Student: The target is a colicin D domain-containing protein from Pseudomonas, and the binder is a nanobody.

Target sequence: VALSFCGRPVYVMLSSPLDSGIFTRKQLLKKYQSHADDFGFAGRNANNTTLAEFRDKILEHLGLPSTIEKGVYHRYQGSKVFYNPDTNIVVVIKEDGMFLSGWYLEPGSKQEKNYFENEVL

Starting nanobody: EVQLVESGGGLVQAGGSLRLFCAASGFTLSRNNMAWLRQAPGKRREWVALIFVAGLKIYADSVKDRFTISRDNAKNTVSLQMNSLKPEDTAIYFCARLRGSEFDLWGQGTQVTVSS

Folding the sequences together gives this model.
């Protein structure tokens, strides 16, 4: 067994620059500024640390057993919506697989009702 | 005891196909984000395919349209179908579990060698 810092195995990071996988730093920054409060970042300025944490919240959402793929985002043909009924958070992935956005569906809102009825954000 | 065990590697001619398998024990694979990564000689380990619990599948550009990641919940396995193989796909392929942006569990790897 390899020695590890703090007694835990050393993890090989997914190549975690903000510009890899399904993310770009530019898109994370843009959507942090508009939606990060919905993910628990109220009052925290955007920087590389908070953008990485925001990305990790998006990945966490996509990894929850209760998150389902349902519907499309009306502004992006071929988009996929990943909705979690426990949190009422949606995450939108573009047709090409890239992260677009995510936000809290306000209970009782017109957008939530339309999404539940028509599967369109 | 949690572990991941890869199989299905081997020698194949360029243009050929292989299917890799990763068996999970000690945890339910379908409740975890999973990945295939590879490491070519003298190169850094790189991810090639991800499958999320919610069903999203993502591929590195170098393998897009040639590789397909799949999950078989009944067998508790994830697989990687590799088509149109190129010599530059030669590598040790690893199955891994993704937690957040980090891989916290790894298999031992399976060698894939693509000859010209």

How does it sit, numbering each chain sequentially rather than by an antibody scheme?

Tutor: CDR2 supplies a largely hydrophobic contact surface. Its Phe52 lies against target Leu59 and Leu62, Val53 against Gly63, Leu56 against Leu62, Phe82 and Ile93, and Ile58 against Ile22 and Gly97. Binder Ala54 nestles among target Leu62, Thr67 and Phe82, sharing a backbone hydrogen bond with Leu62.

In CDR3, Ser101 hydrogen-bonds to target Ser16 and to the helix residues Arg55 and Asp56. Arg31 of CDR1 meets target Pro65, and framework Trp47 meets target Gly21. All structures and binding effects here are computed, and would take experiments to confirm.

Student: With that as the parent, would you expect Asn33→Phe to help it engage the target?

Tutor: No, it should hinder engagement greatly. This CDR1 asparagine grazes target Leu59, Leu62 and Gly63, and the mutant cannot be placed reliably. There may be no room for a ring.

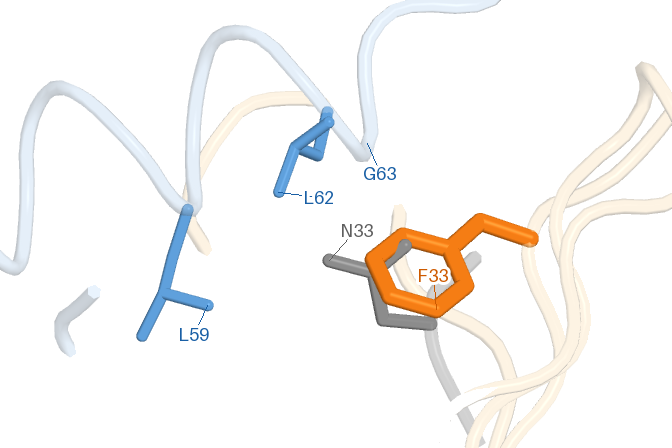
Asn33→Phe near target Leu59, Leu62 and Gly63, with the old side chain gray, the new one orange and target residues blue. Each close-up shows one of several predicted models, with close polar atoms joined by dashes; the text follows the consensus of the predictions, so the two can differ.

Student: What do you predict for Asp104→Trp?

Tutor: Probably weaker engagement. This CDR3 position trades a faint contact with target Tyr11 for packing against Pro9, but the binder shifts and its Ala54 stops resting on target Leu62.

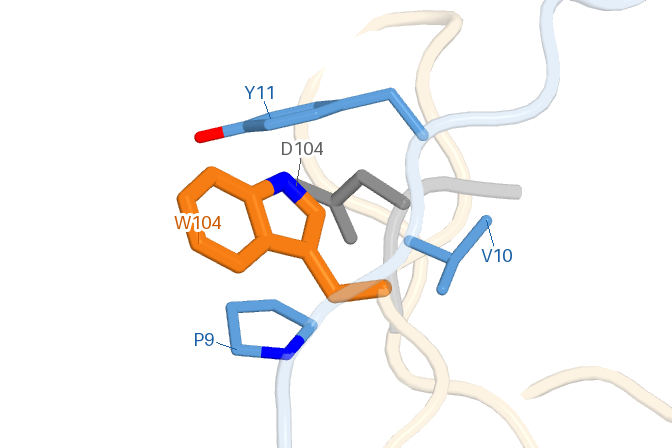
Asp104→Trp with target Pro9, Val10 and Tyr11.

Student: Is the Phe52→Trp/Val53→Gln mutant a stronger binder than the parent?

Tutor: No, it is predicted to be far weaker. Trp52 additionally reaches target Gly63, and Gln53 hydrogen-bonds to the target backbone at Leu64 and Thr67. The repositioned binder gains contacts elsewhere too, but its Ala54 loses the backbone bond and its fit against target Leu62 and Thr67, which may matter more.

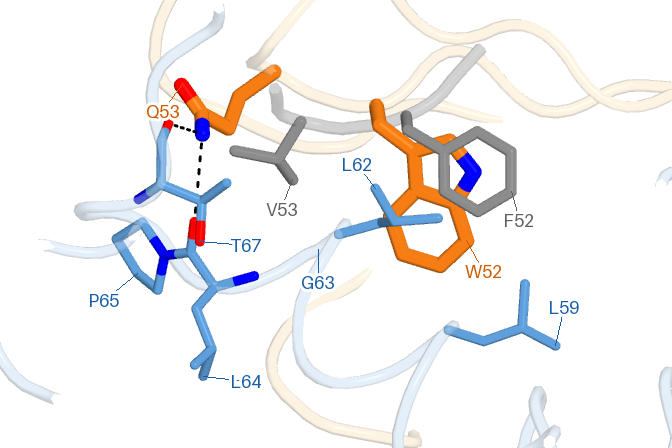
Phe52→Trp/Val53→Gln with target Leu59, Leu62, Gly63, Leu64 and Thr67.

Student: Would Leu98→Met/Arg99→Lys help?

Tutor: Yes, it should help, and this mutant becomes the parent. Neither CDR3 position touches the target steadily, before or after. The pose adjusts, however, and binder Ser101 gains packing against target Arg55 and a bond from its backbone to Asp56. The benefit looks indirect and cannot be assigned to either swap alone.

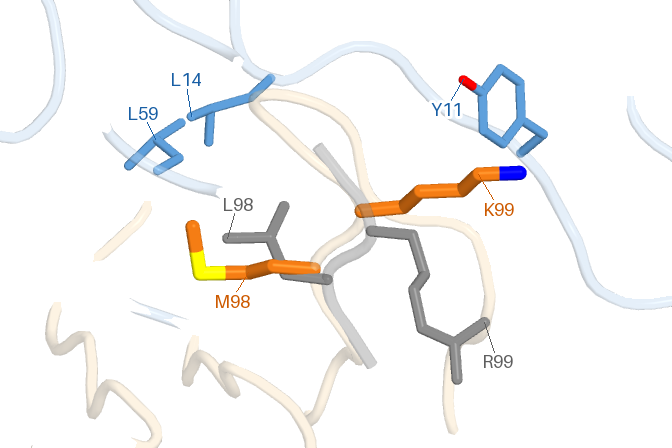
Leu98→Met/Arg99→Lys with target Tyr11, Leu14 and Leu59.

Student: Predict the consequence of Ile58→Thr.

Tutor: Probably stronger engagement, so Thr58 joins the parent. In a shifted pose it keeps contact with target Ile22, though not Gly97. A smaller, more polar side chain may suit these target loops, but the contacts alone don't explain the gain.

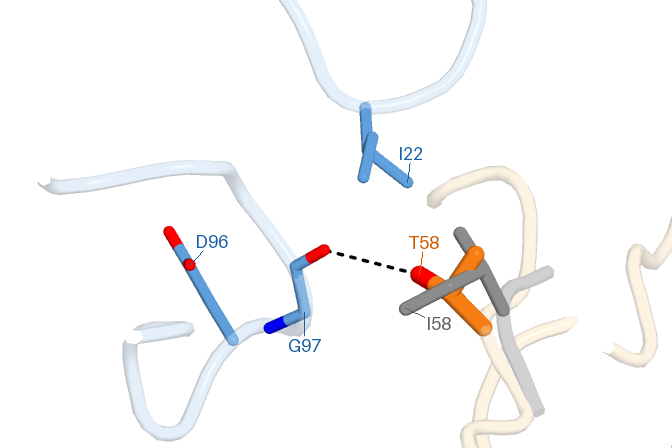
Ile58→Thr with target Ile22, Asp96 and Gly97.

Student: Does Val53→Arg/Thr58→Ile bind more strongly than this parent?

Tutor: No, it is expected to be much weaker. Arg53 lies against target Pro65 instead of Gly63, while Ile58 undoes the previous swap and still meets target Ile22. Binder Ala54 loses its bond and packing with target Leu62. Binder Asn33, which in this parent hydrogen-bonds to the backbone of target Leu59, switches to Gly63.

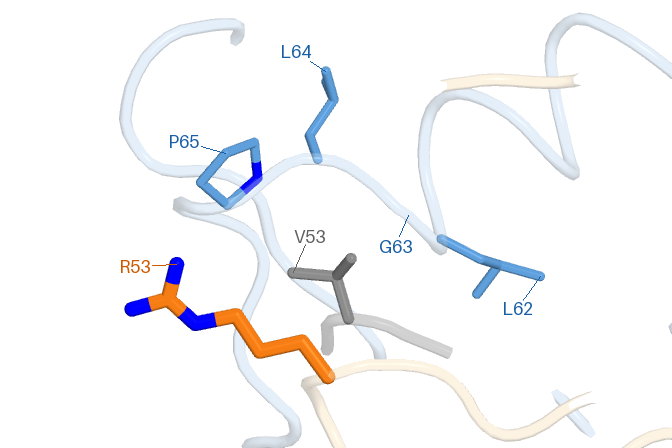
Val53→Arg with target Leu62, Gly63, Leu64 and Pro65.

Student: Would you expect Leu56→Phe/Glu102→Met to help?

Tutor: No, it should be a large setback. Phe56 keeps target Phe82 and Ile93 and adds Ile22 and Gly97, but in CDR3, Met102 only skims target Met13 and Leu14, where glutamate sits snugly. Binder Asn33 also loses its bond, and Ala54 its packing against target Leu62. Either swap could be responsible.

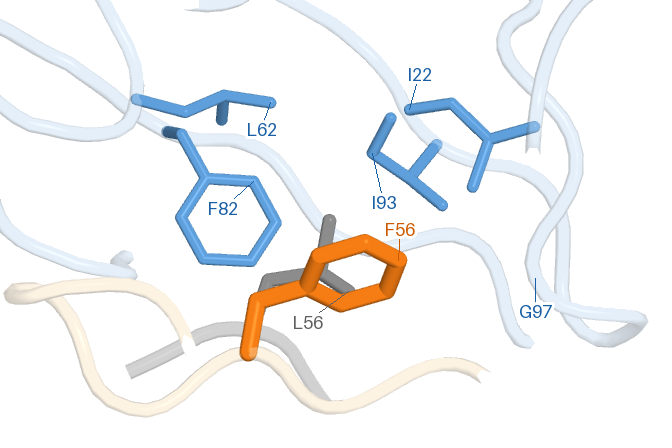
Leu56→Phe with target Ile22, Phe82, Ile93 and Gly97.

Student: What would Thr58→Val/Glu102→Val do to engagement?

Tutor: Probably weaken it. Val58 still meets target Ile22, though without threonine's hydroxyl. The short Val102 only brushes target Val10, Met13 and Leu14, and as the binder moves, its Asn33 loses the bond to target Leu59.

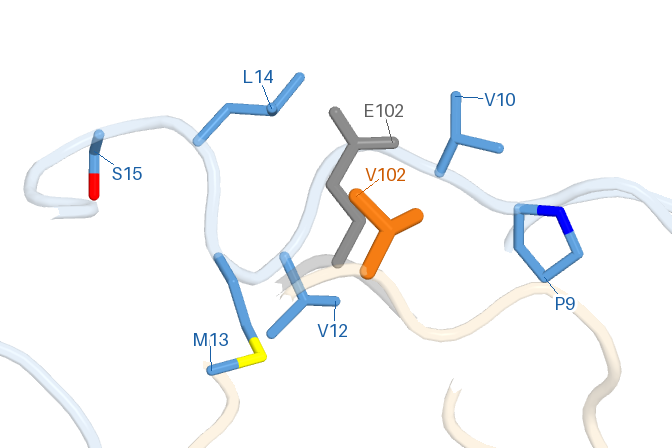
Glu102→Val with target Val10, Met13 and Leu14.

Student: Is Thr58→Met/Gly100→His stronger than the parent?

Tutor: No, it is computed to be far weaker. Met58 stays on target Ile22. In CDR3, Gly100 hardly reaches target Asp56 and Leu59, whereas histidine leans on Glu60. But the pose changes, and binder Asn33 and Ala54 both lose their bonds to the target backbone, plausibly outweighing the new contact.

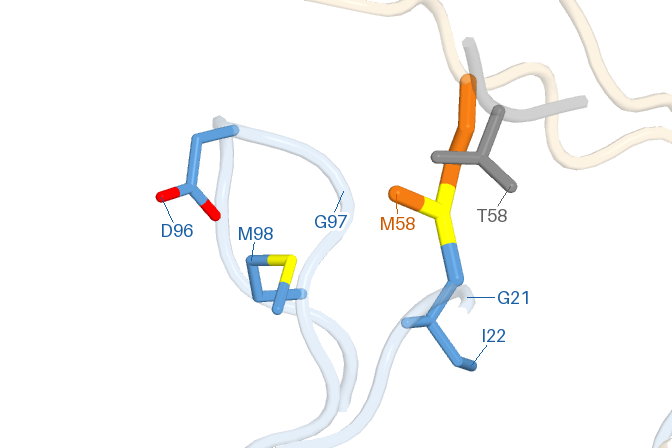
Thr58→Met with target Gly21, Ile22, Asp96 and Gly97.

Student: Should Ala54→Asn/Thr58→Phe help?

Tutor: No, it should hurt badly. Asn54 bonds to the target backbone at Leu62 and Leu64 and touches Gly63, replacing alanine's backbone-to-backbone bond and close fit. Phe58 spreads from target Ile22 to Leu62, Phe82 and Ile93, while binder Leu56 loses Ile93. The larger residues may be displacing their neighbours.

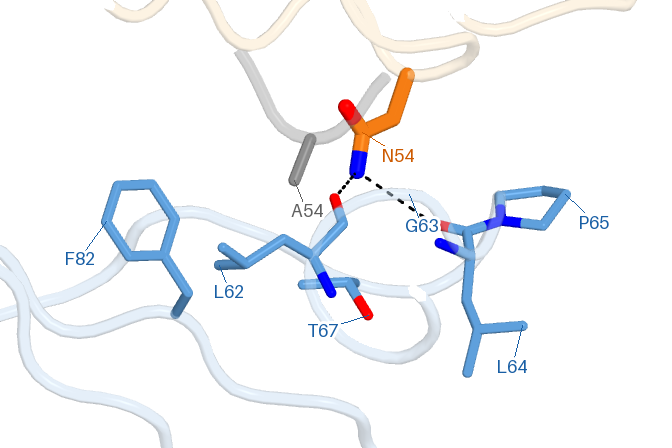
Ala54→Asn with target Leu62, Gly63, Leu64, Thr67 and Phe82.

Student: What is your prediction for Val53→Asn/Phe103→Ile?

Tutor: Probably much weaker engagement. Asn53 exchanges valine's contact with target Gly63 for bonds to the backbone of Leu64 and Pro65. In CDR3, Ile103 grazes target Ser4 and Tyr11, where phenylalanine has no lasting contact. The binder moves, and its Asn33 and Ala54 again lose their hydrogen bonds.

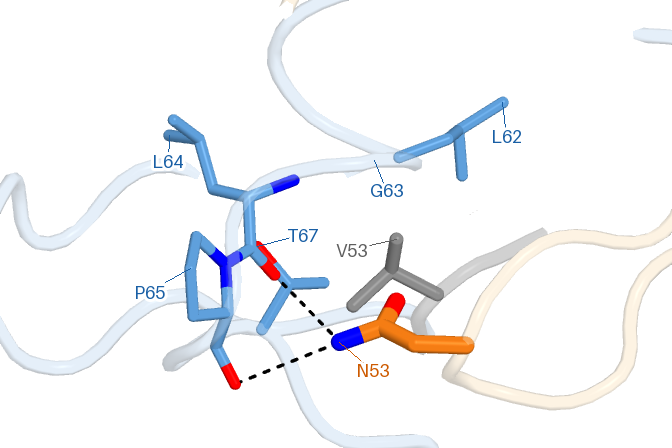
Val53→Asn with target Gly63, Leu64 and Pro65.

Student: Is Asn33→Gln/Phe52→Trp a stronger binder?

Tutor: No, it is predicted to be far weaker, with no dependable binding arrangement. In the parent, Asn33 bonds to target Leu59 and Phe52 covers Leu59 and Leu62. Enlarging both may crowd that helix.

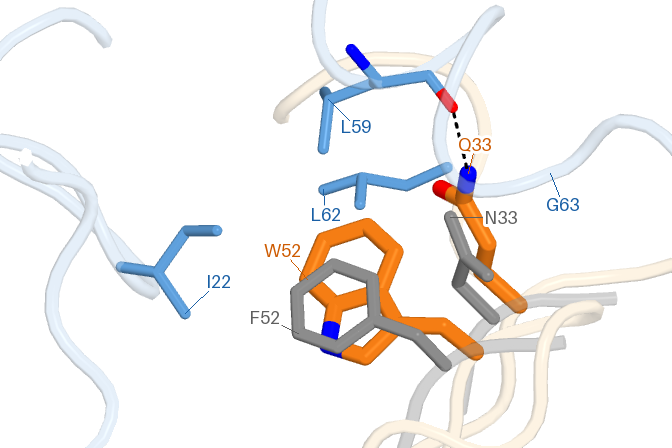
Asn33→Gln/Phe52→Trp with target Ile22, Leu59, Leu62 and Gly63.

Student: Would Val53→Thr help engagement?

Tutor: No, it should hinder it severely. Thr53 leaves target Gly63 and only skims Leu64, and binder Ala54 slips out of its packing against target Leu62. Threonine has nearly valine's shape, with a hydroxyl in place of a methyl, so this spot seems to need a nonpolar surface.

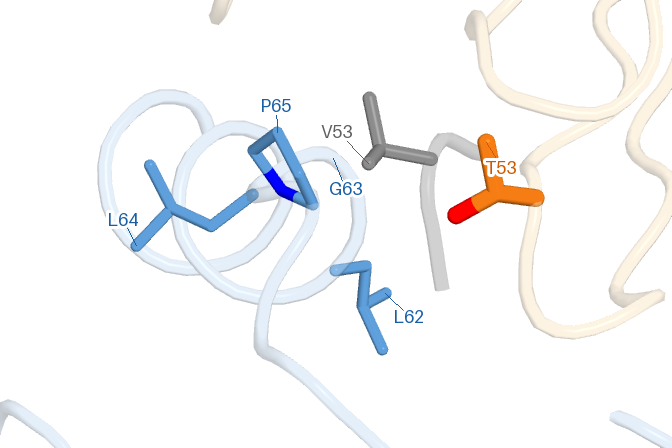
Val53→Thr with target Leu62, Gly63 and Leu64.

Student: Predict the effect of Leu50→Tyr/Gly100→Leu.

Tutor: Probably stronger engagement, and both swaps pass into the parent. In CDR2, Leu50 scarcely reaches target Gly21 and Ile22, while tyrosine settles onto Gly21. Leu100 lies against target Asp56 and Glu60, presumably along their carbon atoms, where glycine offers little. Two loose spots appear to fill as the pose adjusts, though their separate contributions are unknown.

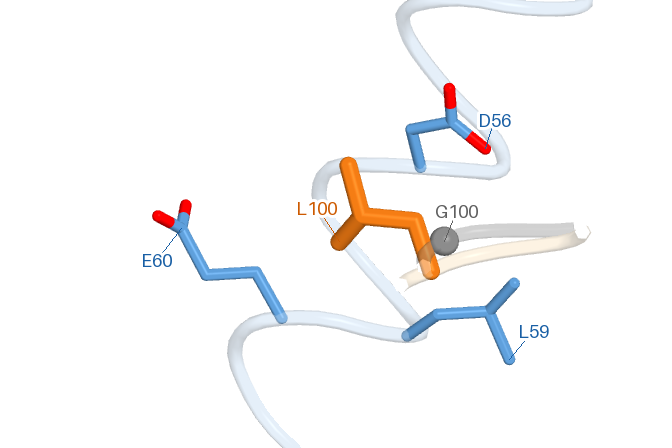
Gly100→Leu with target Asp56, Leu59 and Glu60.

Student: Is Arg31→Leu/Leu56→Gly stronger than that parent?

Tutor: No, it is expected to be much weaker, and its position on the target is uncertain. The parent's Arg31 only brushes target Gly63 and Pro65, while Leu56 covers target Phe82 and Ile93. Glycine would remove that hydrophobic cover, although the other swap may also contribute.

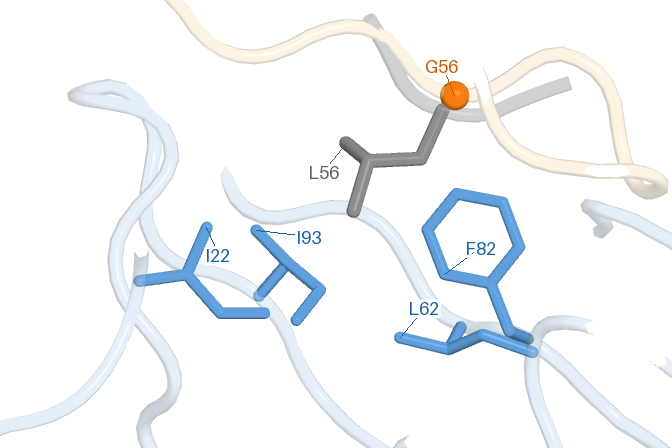
Leu56→Gly, laid onto the parent's pose, with target Leu62, Phe82 and Ile93.

Student: Would you expect Leu56→Asp/Leu100→Arg to help?

Tutor: No, it should hinder engagement greatly, and no convincing complex emerges. Asp56 would put a charge against the target's oily Phe82 and Ile93. Arg100 might seem suited to target Asp56 and Glu60, which leucine touches, but it does not rescue this pair.

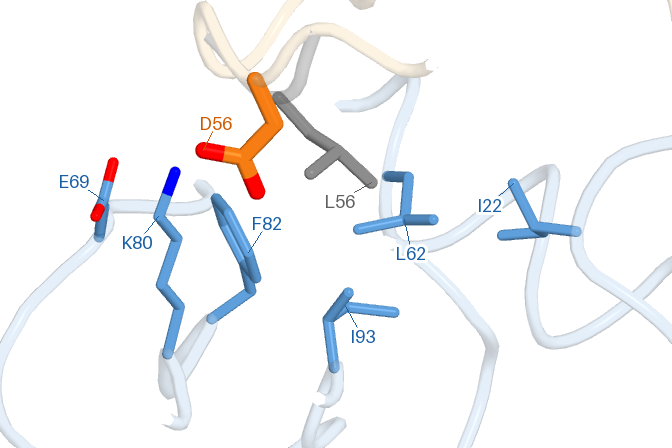
Leu56→Asp, laid onto the parent's pose, with target Glu69, Lys80, Phe82 and Ile93.

Student: What should follow from Val53→Ile/Ser101→Gly?

Tutor: Probably far weaker engagement. The mutant has no trustworthy pose, so the clues come from the parent. Isoleucine may overfill valine's place at target Gly63, and glycine lacks the hydroxyl that serine offers target Arg55 and Asp56.

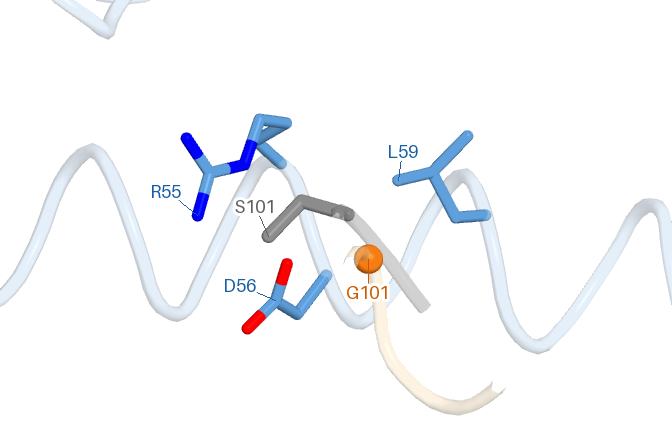
Ser101→Gly, laid onto the parent's pose, with target Arg55, Asp56 and Leu59.

Student: Is Ser101→Lys a stronger binder than the parent?

Tutor: No, it is predicted to be far weaker and cannot be positioned with any certainty. Serine's hydroxyl can both donate and accept hydrogen bonds, which suits target Arg55 and Asp56. Lysine is probably too long, and Arg55 may repel it.

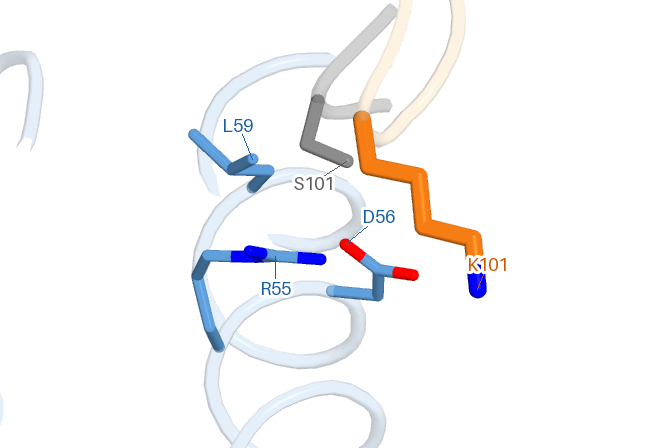
Ser101→Lys, laid onto the parent's pose, with target Arg55, Asp56 and Leu59.

Student: Which design comes out best overall?

Tutor: The one carrying Leu50→Tyr/Ile58→Thr/Leu98→Met/Arg99→Lys/Gly100→Leu. It is predicted to engage far better than the start, with a confidently modelled interface.

Its sequence: EVQLVESGGGLVQAGGSLRLFCAASGFTLSRNNMAWLRQAPGKRREWVAYIFVAGLKTYADSVKDRFTISRDNAKNTVSLQMNSLKPEDTAIYFCARMKLSEFDLWGQGTQVTVSS

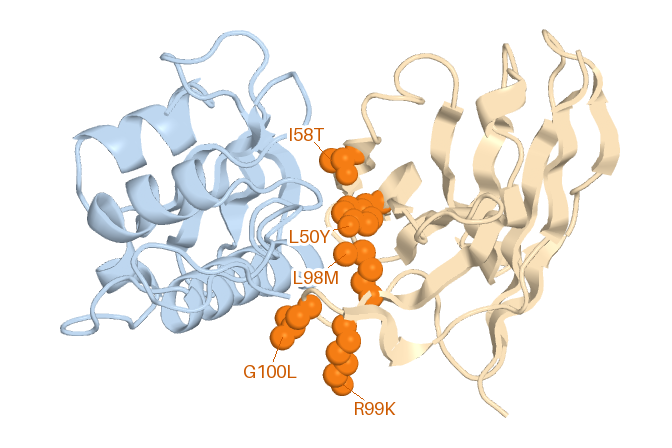
The whole final complex, with the target pale blue, the binder pale orange and side chains that differ from the start as orange spheres.

Student: So what does this target want from a binder?

Tutor: The predictions favor a closely fitted, nonpolar CDR2: aromatic Phe52 on target Leu59 and Leu62, compact Val53 on Gly63, small Ala54 sharing a backbone bond with Leu62, and aliphatic Leu56 on Phe82 and Ile93. In CDR3 they favor a small hydroxyl residue, Ser101, at target Arg55 and Asp56.

Around that core, they prefer threonine to isoleucine at binder position 58, beside target Ile22. They also favor two binder pairs: Met98 with Lys99, and Tyr50 with Leu100, the latter pair adding bulk against target Gly21, Asp56 and Glu60.

They argue against a ring at binder position 33, polarity at 53, lysine at 101 and tryptophan at 104. Paired swaps also suggest, less firmly, avoiding extra bulk at 52 to 54, glycine or aspartate at 56, and hydrophobic replacements for Glu102. Above all, they disfavor new contacts that come at the cost of binder Ala54's fit against target Leu62.